# Fitting a nanobody to a glycosyltransferase surface

How can a few loops grip a surface that mixes oily side chains with charged ones? Hydrophobic groups need close-fitting cover, while charges need water or a partner. That is the problem at this site on a family 9 glycosyltransferase from Xanthomonadaceae, and the binder is a nanobody.

Target sequence: MIFDLRGGHLGDVMLAMPAMRVGDGVIVAEQHRIPGLDVTWLDAGKGVQSRHAPGLHMTKAWTLAVGREPIKHRLLPRERKLLLVIAPDVDAKERQWDKWGALRNALPGAVWITGRVSRRMWMWVLNAAHTVICPDTGTAHMADALGARVIGLYGRTFQQYAPTWDSSHCIARDRVTDICVEDVLERLHV

Starting nanobody: EVQLLESGGGLVQPGGSLRLSCAASGRTISDGFLAWFRQAPGKERELVSEIYSGVPPDYADSVKGRFTISRDNSKNTLYLQMNSLKPEDTAVYYCNAVYLARNVILEYWGQGTLVTVSS

Modelled complex:
Amino acid sequence: MIFDLRGGHLGDVMLAMPAMRVGDGVIVAEQHRIPGLDVTWLDAGKGVQSRHAPGLHMTKAWTLAVGREPIKHRLLPRERKLLLVIAPDVDAKERQWDKWGALRNALPGAVWITGRVSRRMWMWVLNAAHTVICPDTGTAHMADALGARVIGLYGRTFQQYAPTWDSSHCIARDRVTDICVEDVLERLHV
Amino acid sequence: EVQLLESGGGLVQPGGSLRLSCAASGRTISDGFLAWFRQAPGKERELVSEIYSGVPPDYADSVKGRFTISRDNSKNTLYLQMNSLKPEDTAVYYCNAVYLARNVILEYWGQGTLVTVSS
Repeated sequence: MIFDLRGGHLGDVMLAMPAMRVGDGVIVAEQHRIPGLDVTWLDAGKGVQSRHAPGLHMTKAWTLAVGREPIKHRLLPRERKLLLVIAPDVDAKERQWDKWGALRNALPGAVWITGRVSRRMWMWVLNAAHTVICPDTGTAHMADALGARVIGLYGRTFQQYAPTWDSSHCIARDRVTDICVEDVLERLHV
Repeated sequence: EVQLLESGGGLVQPGGSLRLSCAASGRTISDGFLAWFRQAPGKERELVSEIYSGVPPDYADSVKGRFTISRDNSKNTLYLQMNSLKPEDTAVYYCNAVYLARNVILEYWGQGTLVTVSS
């Protein structure tokens, strides 16, 4: 099976991944390829595309498109879950949360991932996290795939882009900026 | 306290080889995310190679096929084998180790070792 993810980002690849099998092909830009996933990465070709619709989760869209049940891939060896991680970075303005400073003041013991880290360092840190607080980004999907509790901060896109395996700790509002710090703290049971 | 001590730098002709060593004390290197960085005069420090347990090593495109990162856990030492050296490999090379503890990330750097590739 060849998955056509041209124009997609890492989060799109992560959402399609449960429909993938060993030896499948994936067409996507190099910066969105996942280390440790046993697929053939392709620059070009013909592949399956998924449908996009309101209320349709993107993993479901892919599993329907290829006629498969979703599976969980092991990307890294299991590790001790030592960290509370906060990863605030997101490019899209509508996904940006404005209360990260107040959250930092409320959680002085958290580890923050900001700025540039290698893909491998980022995955390694997330694999050691018991909890990850992040926007609707590839971080939410990677943390979910690695077995962390994800407190994802979502706007209207939650039904389409929620973590595939455990979305029960995420917060969804009409706008991301409607989420307050107390909403996040309640999910932590602080 | 963790200390990282690089050695093995020097002057070498183009096409030559060097092996860099980074001896660690205070923590076992097998528990860490380990890397080599380099900094040429007037340039920003750049990642050369990285390694951690459970995955294959990674390399900057400019050194793929020429450089090999490895470690010897019994000697608590990280290595960089540098083959087919070019003048653009001239830089100070730094050992880097990152460790995880409960709710903290700990980062350590060596002092660096100079590699000069010139005829």

Each complex here is a model, and each binding outcome is a prediction drawn from it, not a measurement. Numbering runs sequentially along each chain, without an antibody scheme.

At the start, binder F33 in CDR1 lies against the target's helical R120, M121 and W124. In CDR2, Y52 touches target L76, R120 and W124, while E50, P56 and D58 gather around target R120. In CDR3, V98, L100 and I105 cover hydrophobic helix and strand residues, and N103 forms a backbone hydrogen bond with target L82. Each step makes substitutions in the nanobody's running best.

## Step 1

Problem: What does Y99W+L100I do in CDR3?

Solution: Predicted affinity is much lower. Binder I100 keeps target L83 and W124 and adds A128, while W99, like the tyrosine, only grazes target W124. Binder N103 loses its backbone bond to target L82, but these small shifts do not clearly explain so large a drop.

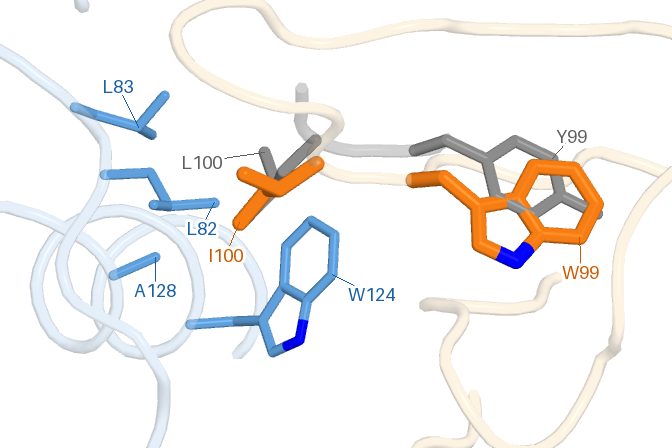
L100I and Y99W near target L82, L83, W124 and A128, with old side chains gray, new ones orange and target residues blue. These views use one predicted model apiece and draw its polar contacts as dashes; the text goes by what most predictions agree on, which may be fewer bonds.

## Step 2

Problem: How does G54S+V104P, spanning CDR2 and CDR3, fare?

Solution: It comes out far behind in the prediction, with no reliable docking. Both original residues only brush the target, so the cause may be loop shape: serine is less flexible than glycine, and proline restricts the backbone.

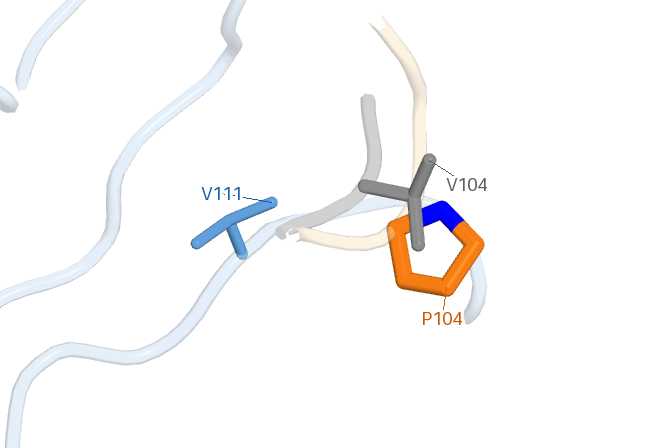
V104P near target V111, with the variant laid onto the earlier pose.

## Step 3

Problem: What follows from G54N+V55P+R102K+I105R, in the same loops?

Solution: Predicted affinity is far lower, and the model cannot place the binder with confidence. Binder I105 had rested on target V111 and V125, an oily spot that probably suits arginine poorly, though the other substitutions may contribute.

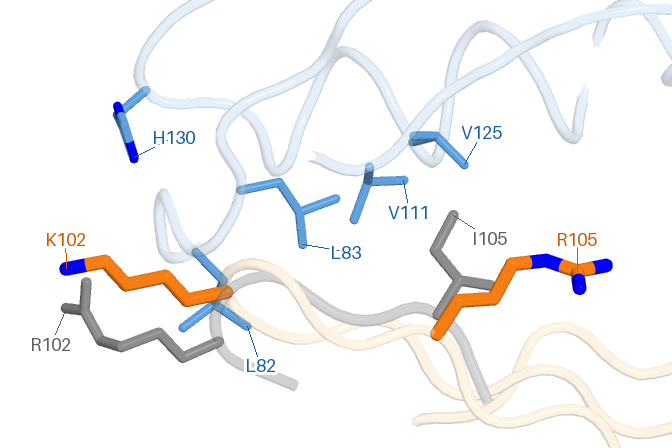
I105R and R102K near target L82, V111 and V125, with the variant laid onto the earlier pose.

## Step 4

Problem: What happens when F33N+Y52F alters aromatic residues in CDR1 and CDR2?

Solution: The variant falls far behind in the prediction and has no dependable pose. Small, polar asparagine is unlikely to cover target M121 and W124 as binder F33 does. The effect of removing binder Y52's hydroxyl cannot be separated from that.

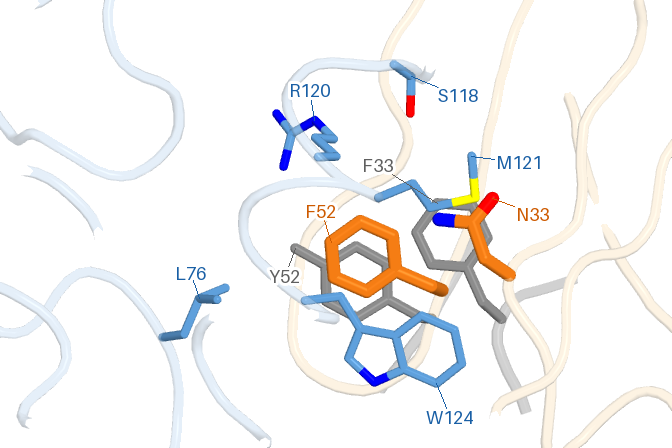
F33N and Y52F near target L76, R120, M121 and W124.

## Step 5

Problem: How does F33L+Y52Q+R102H+I105V, touching every CDR, compare?

Solution: Predicted affinity is again much lower. Binder L33 keeps the phenylalanine's partners, but Q52 lets go of target L76 and R120, V105 loses target V111, and H102 finds no lasting contact. Binder E50 gains a salt bridge to target R120, while N103 loses its backbone bond. Thinner packing may be the cost.

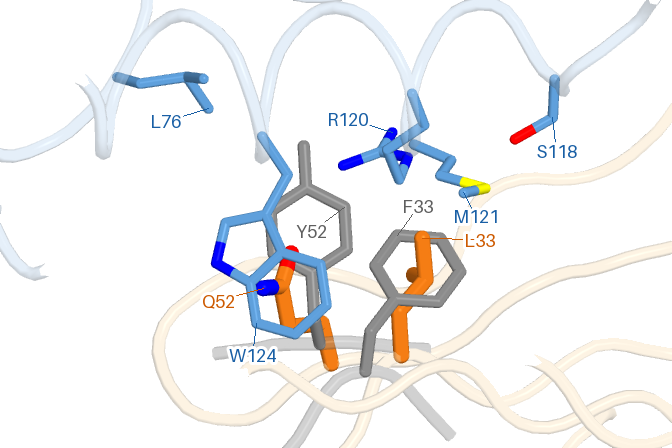
F33L and Y52Q near target L76, R120, M121 and W124.

## Step 6

Problem: What does Y52V+Y99W+A101S+R102T bring to CDR2 and CDR3?

Solution: It comes out ahead in the prediction and becomes the running best. Binder V52 retains only target W124, but V55 now settles against target P35 and R120, and framework K64 forms a salt bridge with target E30. Removing the tyrosine may let CDR2 reseat. The new CDR3 residues make only glancing contact, and N103's backbone bond disappears, so that bond is apparently dispensable.

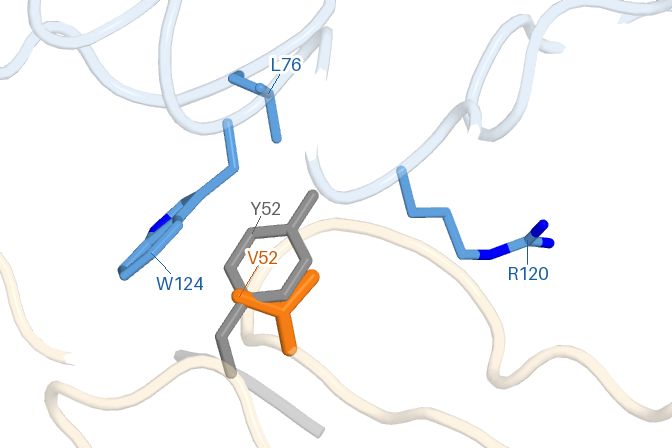
Y52V near target L76, R120 and W124.

## Step 7

Problem: What comes of V55L+V104A, lengthening a CDR2 side chain and shortening one in CDR3?

Solution: Predicted affinity is higher, and both substitutions carry forward. Binder L55 keeps target P35 and R120 and reaches L76, plausibly filling this largely nonpolar spot better. Binder A104 stays peripheral, while L100 gains contact with target L82.

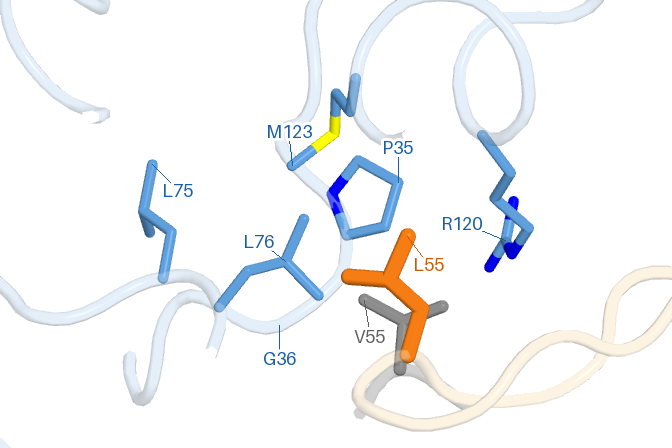
V55L near target P35, L76, R120 and M123.

## Step 8

Problem: How does F33Y+P56L+D58R+L100V, which includes a charge reversal, fare?

Solution: The prediction puts it far behind. Binder D58 had a salt bridge with target R120, and R58 instead sets two positive charges together, a likely penalty. Binder Y33 also loses target R120, though L56 preserves its backbone bond there. Binder V100 trades target K81 and L82 for L83 and A128.

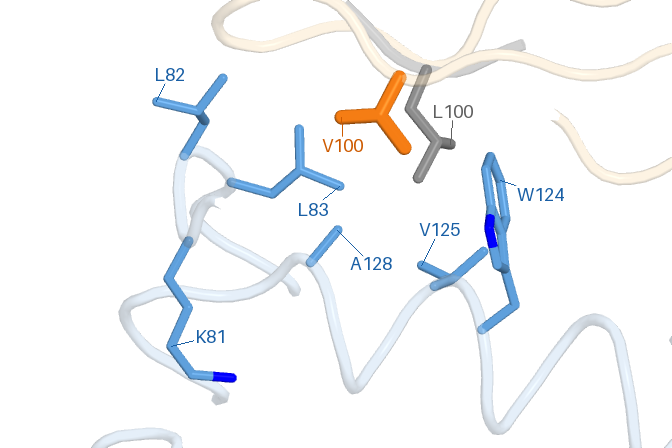
L100V near target K81, L82, L83, W124 and A128.

## Step 9

Problem: What happens when D31Y+L55W puts rings into CDR1 and CDR2?

Solution: Predicted affinity is much lower. Binder W55 gains target M123 but gives up P35, and Y31 hardly meets the target. The salt bridge to target R120 passes from binder D58 to E50, and binder L100 slips off target K81 and L82. The bulky indole may shift the whole binder.

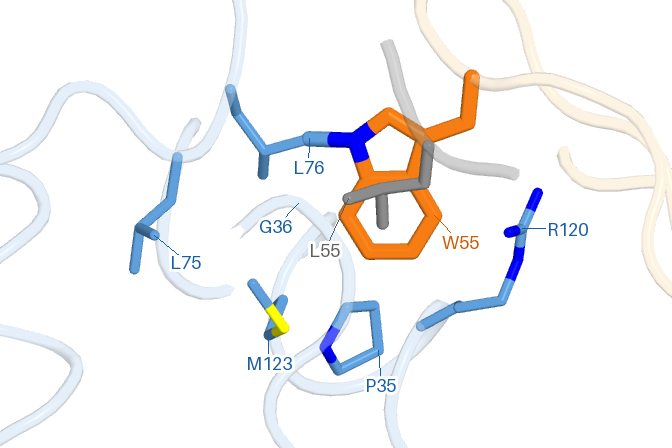
L55W near target P35, L76, R120 and M123.

## Step 10

Problem: What does D31E+F33Q+L100I+T102Y do across CDR1 and CDR3?

Solution: It trails the running best by a wide margin in the prediction. Binder Q33 loses target R120, and Y102 lacks the backbone bond that T102 makes with target L83. Either could matter. Binder I100 shifts toward target L83 and A128, while E31 stays marginal.

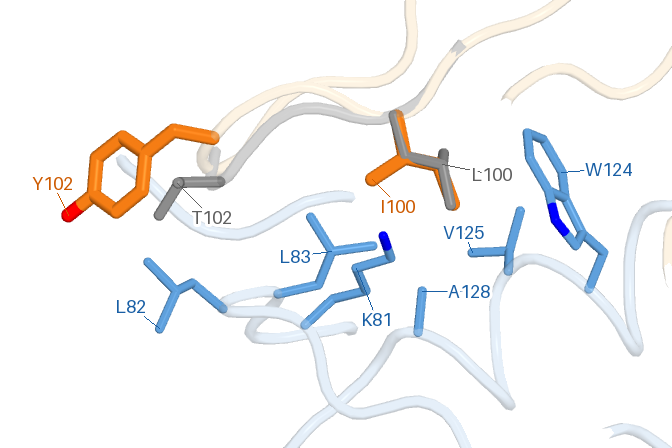
L100I and T102Y near target K81, L82, L83, W124 and A128.

## Step 11

Problem: How does G54R+P56L+P57T+A104G, mostly in CDR2, compare?

Solution: Predicted affinity is far lower. Binder L56 now touches target L76 and R120, and T57 supplies the backbone bond to target R120. However, binder L55 loses all its packing, and R54 has no steady partner. Replacing a glycine and both prolines probably reshapes the loop.

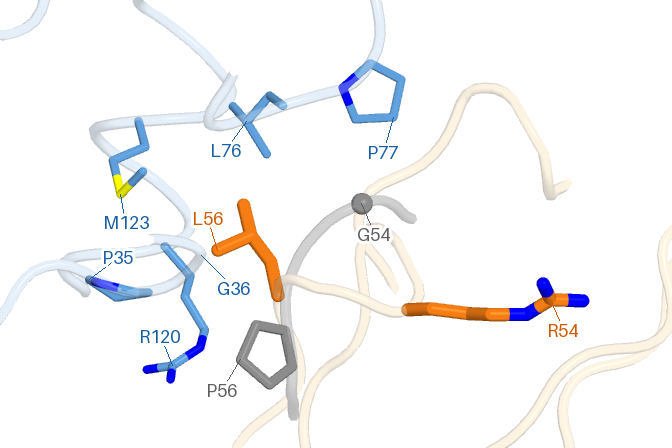
P56L and G54R near target P35, L76, P77 and R120.

## Step 12

Problem: What results from F33H+L55S+P56L+T102S, spread over all the CDRs?

Solution: This variant lands far behind in the prediction. Binder H33 loses target R120, S55 only skims target L76 and R120, and L56 lacks the proline's backbone bond. Together they appear to loosen the hold on that arginine. Binder S102 also lacks the backbone bond to target L83.

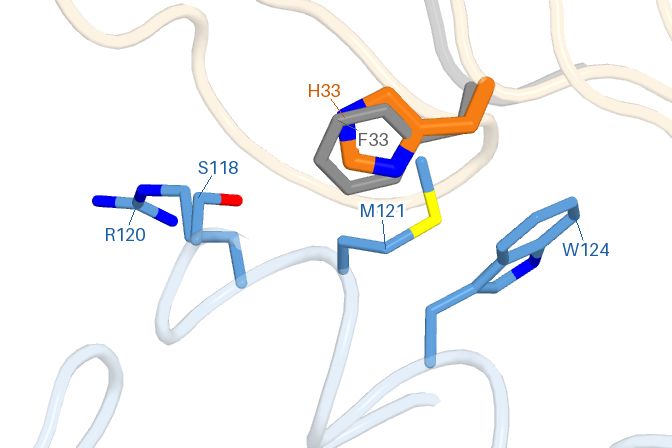
F33H near target S118, R120, M121 and W124.

## Step 13

Problem: What does F33G+G54M+L100D+S101W do, with size changes in every CDR?

Solution: Predicted affinity is much lower, and no convincing pose emerges. Binder F33 and L100 both covered target W124. Removing one side chain and charging the other plausibly leaves that ring without a suitable partner.

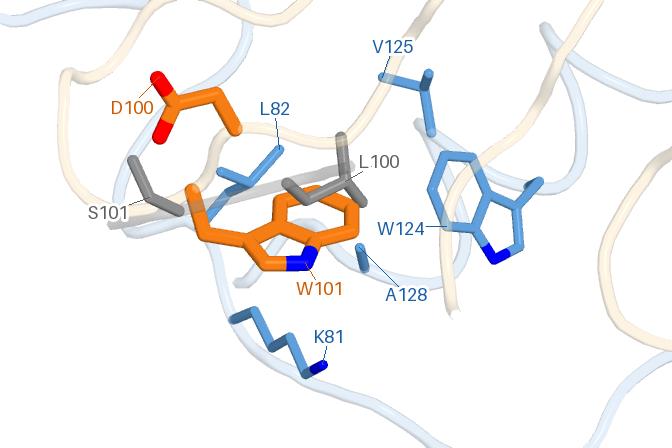
S101W and L100D near target K81, L82, W124 and A128.

## Step 14

Problem: How does F33G+D58E+L100H+I105L fare, with the acid in CDR2 lengthened?

Solution: It comes out behind in the prediction, though less severely. Binder G33 leaves the helix largely uncovered, the likeliest cost. Binder E58 keeps the salt bridge to target R120, and L105 keeps target V111 and V125. Binder H100 touches target E79, W124 and A128 and hydrogen-bonds to the W124 backbone, which may cushion the loss.

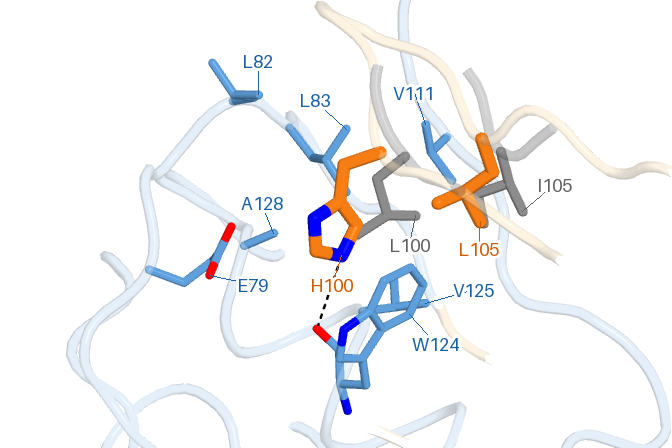
L100H and I105L near target E79, V111, W124, V125 and A128.

## Step 15

Problem: What does S53R+L100I+S101A+I105L do in CDR2 and CDR3?

Solution: Predicted affinity is higher, making this the running best. Binder R53 forms a salt bridge with target E79, where serine merely brushed L76. Binder I100 spans target L82, L83, W124 and A128, L105 holds target V111 and V125, and A101 stays peripheral. Binder N103 regains its backbone bond to target L82. The new charge pair is a plausible contributor, but is not isolated. L100I also appears in steps 1 and 10, so its surroundings seem to matter.

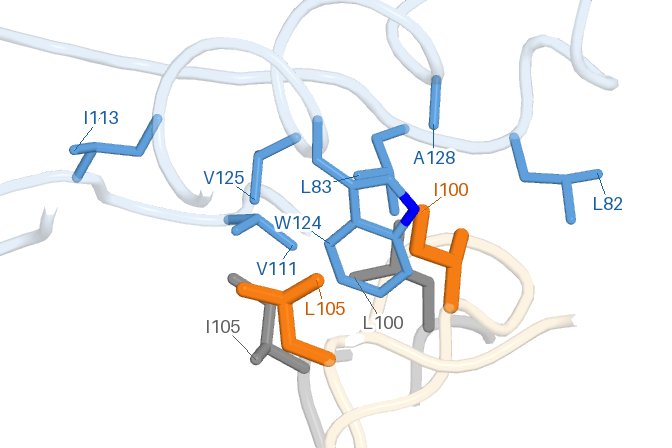
L100I and I105L near target L82, L83, V111, W124, V125 and A128.

## Step 16

Problem: What follows when G54Y+L55W+N103L+L105M adds bulk to CDR2 and CDR3?

Solution: The prediction leaves it far behind. Packing spreads: binder Y54 meets target L76, P77 and W124, W55 adds target W124, and M105 adds target I113. Binder L103 bonds to the backbone of target K81 instead of L82. Yet binder F33 and E50 stop packing against target R120, and D58's salt bridge breaks, as with tryptophan in step 9. The extra bulk may dislodge more valuable contacts.

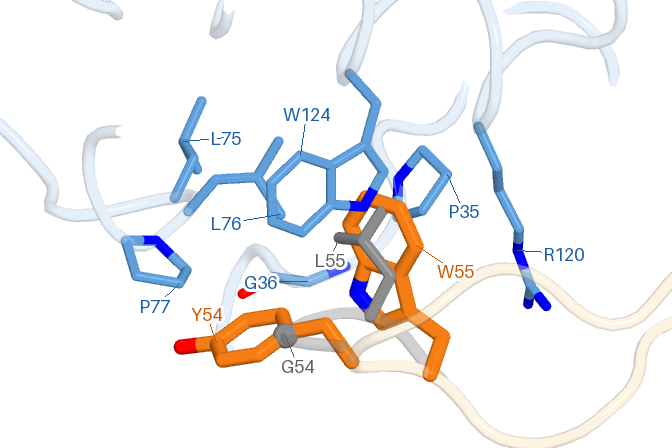
L55W and G54Y near target P35, L76, P77, R120 and W124.

## The resulting design

The overall best comes from step 15. It has a confidently modelled interface and much higher predicted affinity than the start. It carries Y52V+S53R+V55L+Y99W+L100I+R102T+V104A+I105L, with position 101 back at alanine.

Final nanobody: EVQLLESGGGLVQPGGSLRLSCAASGRTISDGFLAWFRQAPGKERELVSEIVRGLPPDYADSVKGRFTISRDNSKNTLYLQMNSLKPEDTAVYYCNAVWIATNALLEYWGQGTLVTVSS

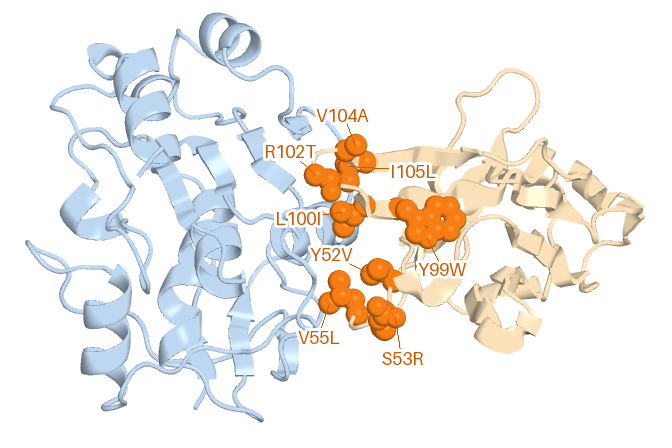
The whole final complex, with the target pale blue, the binder pale orange and side chains that differ from the start as orange spheres.

## What the target wants

Substitutions always come in groups here, so each preference is an inference.

The predictions favor hydrophobic cover over target M121 and W124, from binder F33 and V98, with V52 beside the tryptophan. They favor medium-sized aliphatic residues nearby: binder L55 against target P35, L76 and M123, I100 between the target's strand and helix, and L105 on target V111 and V125.

Around target R120, they favor an acid at binder 58, the backbone bond from P56, and E50, which also hydrogen-bonds to target S118. At the edges, binder R53 and K64 pair with target E79 and E30.

Every variant replacing binder F33, G54 or P56 has lower predicted affinity. The predictions also argue against tryptophan at binder 55, positive charge at 58, and charged side chains at 100 or 105, especially when the grip on target R120 or W124 is disturbed.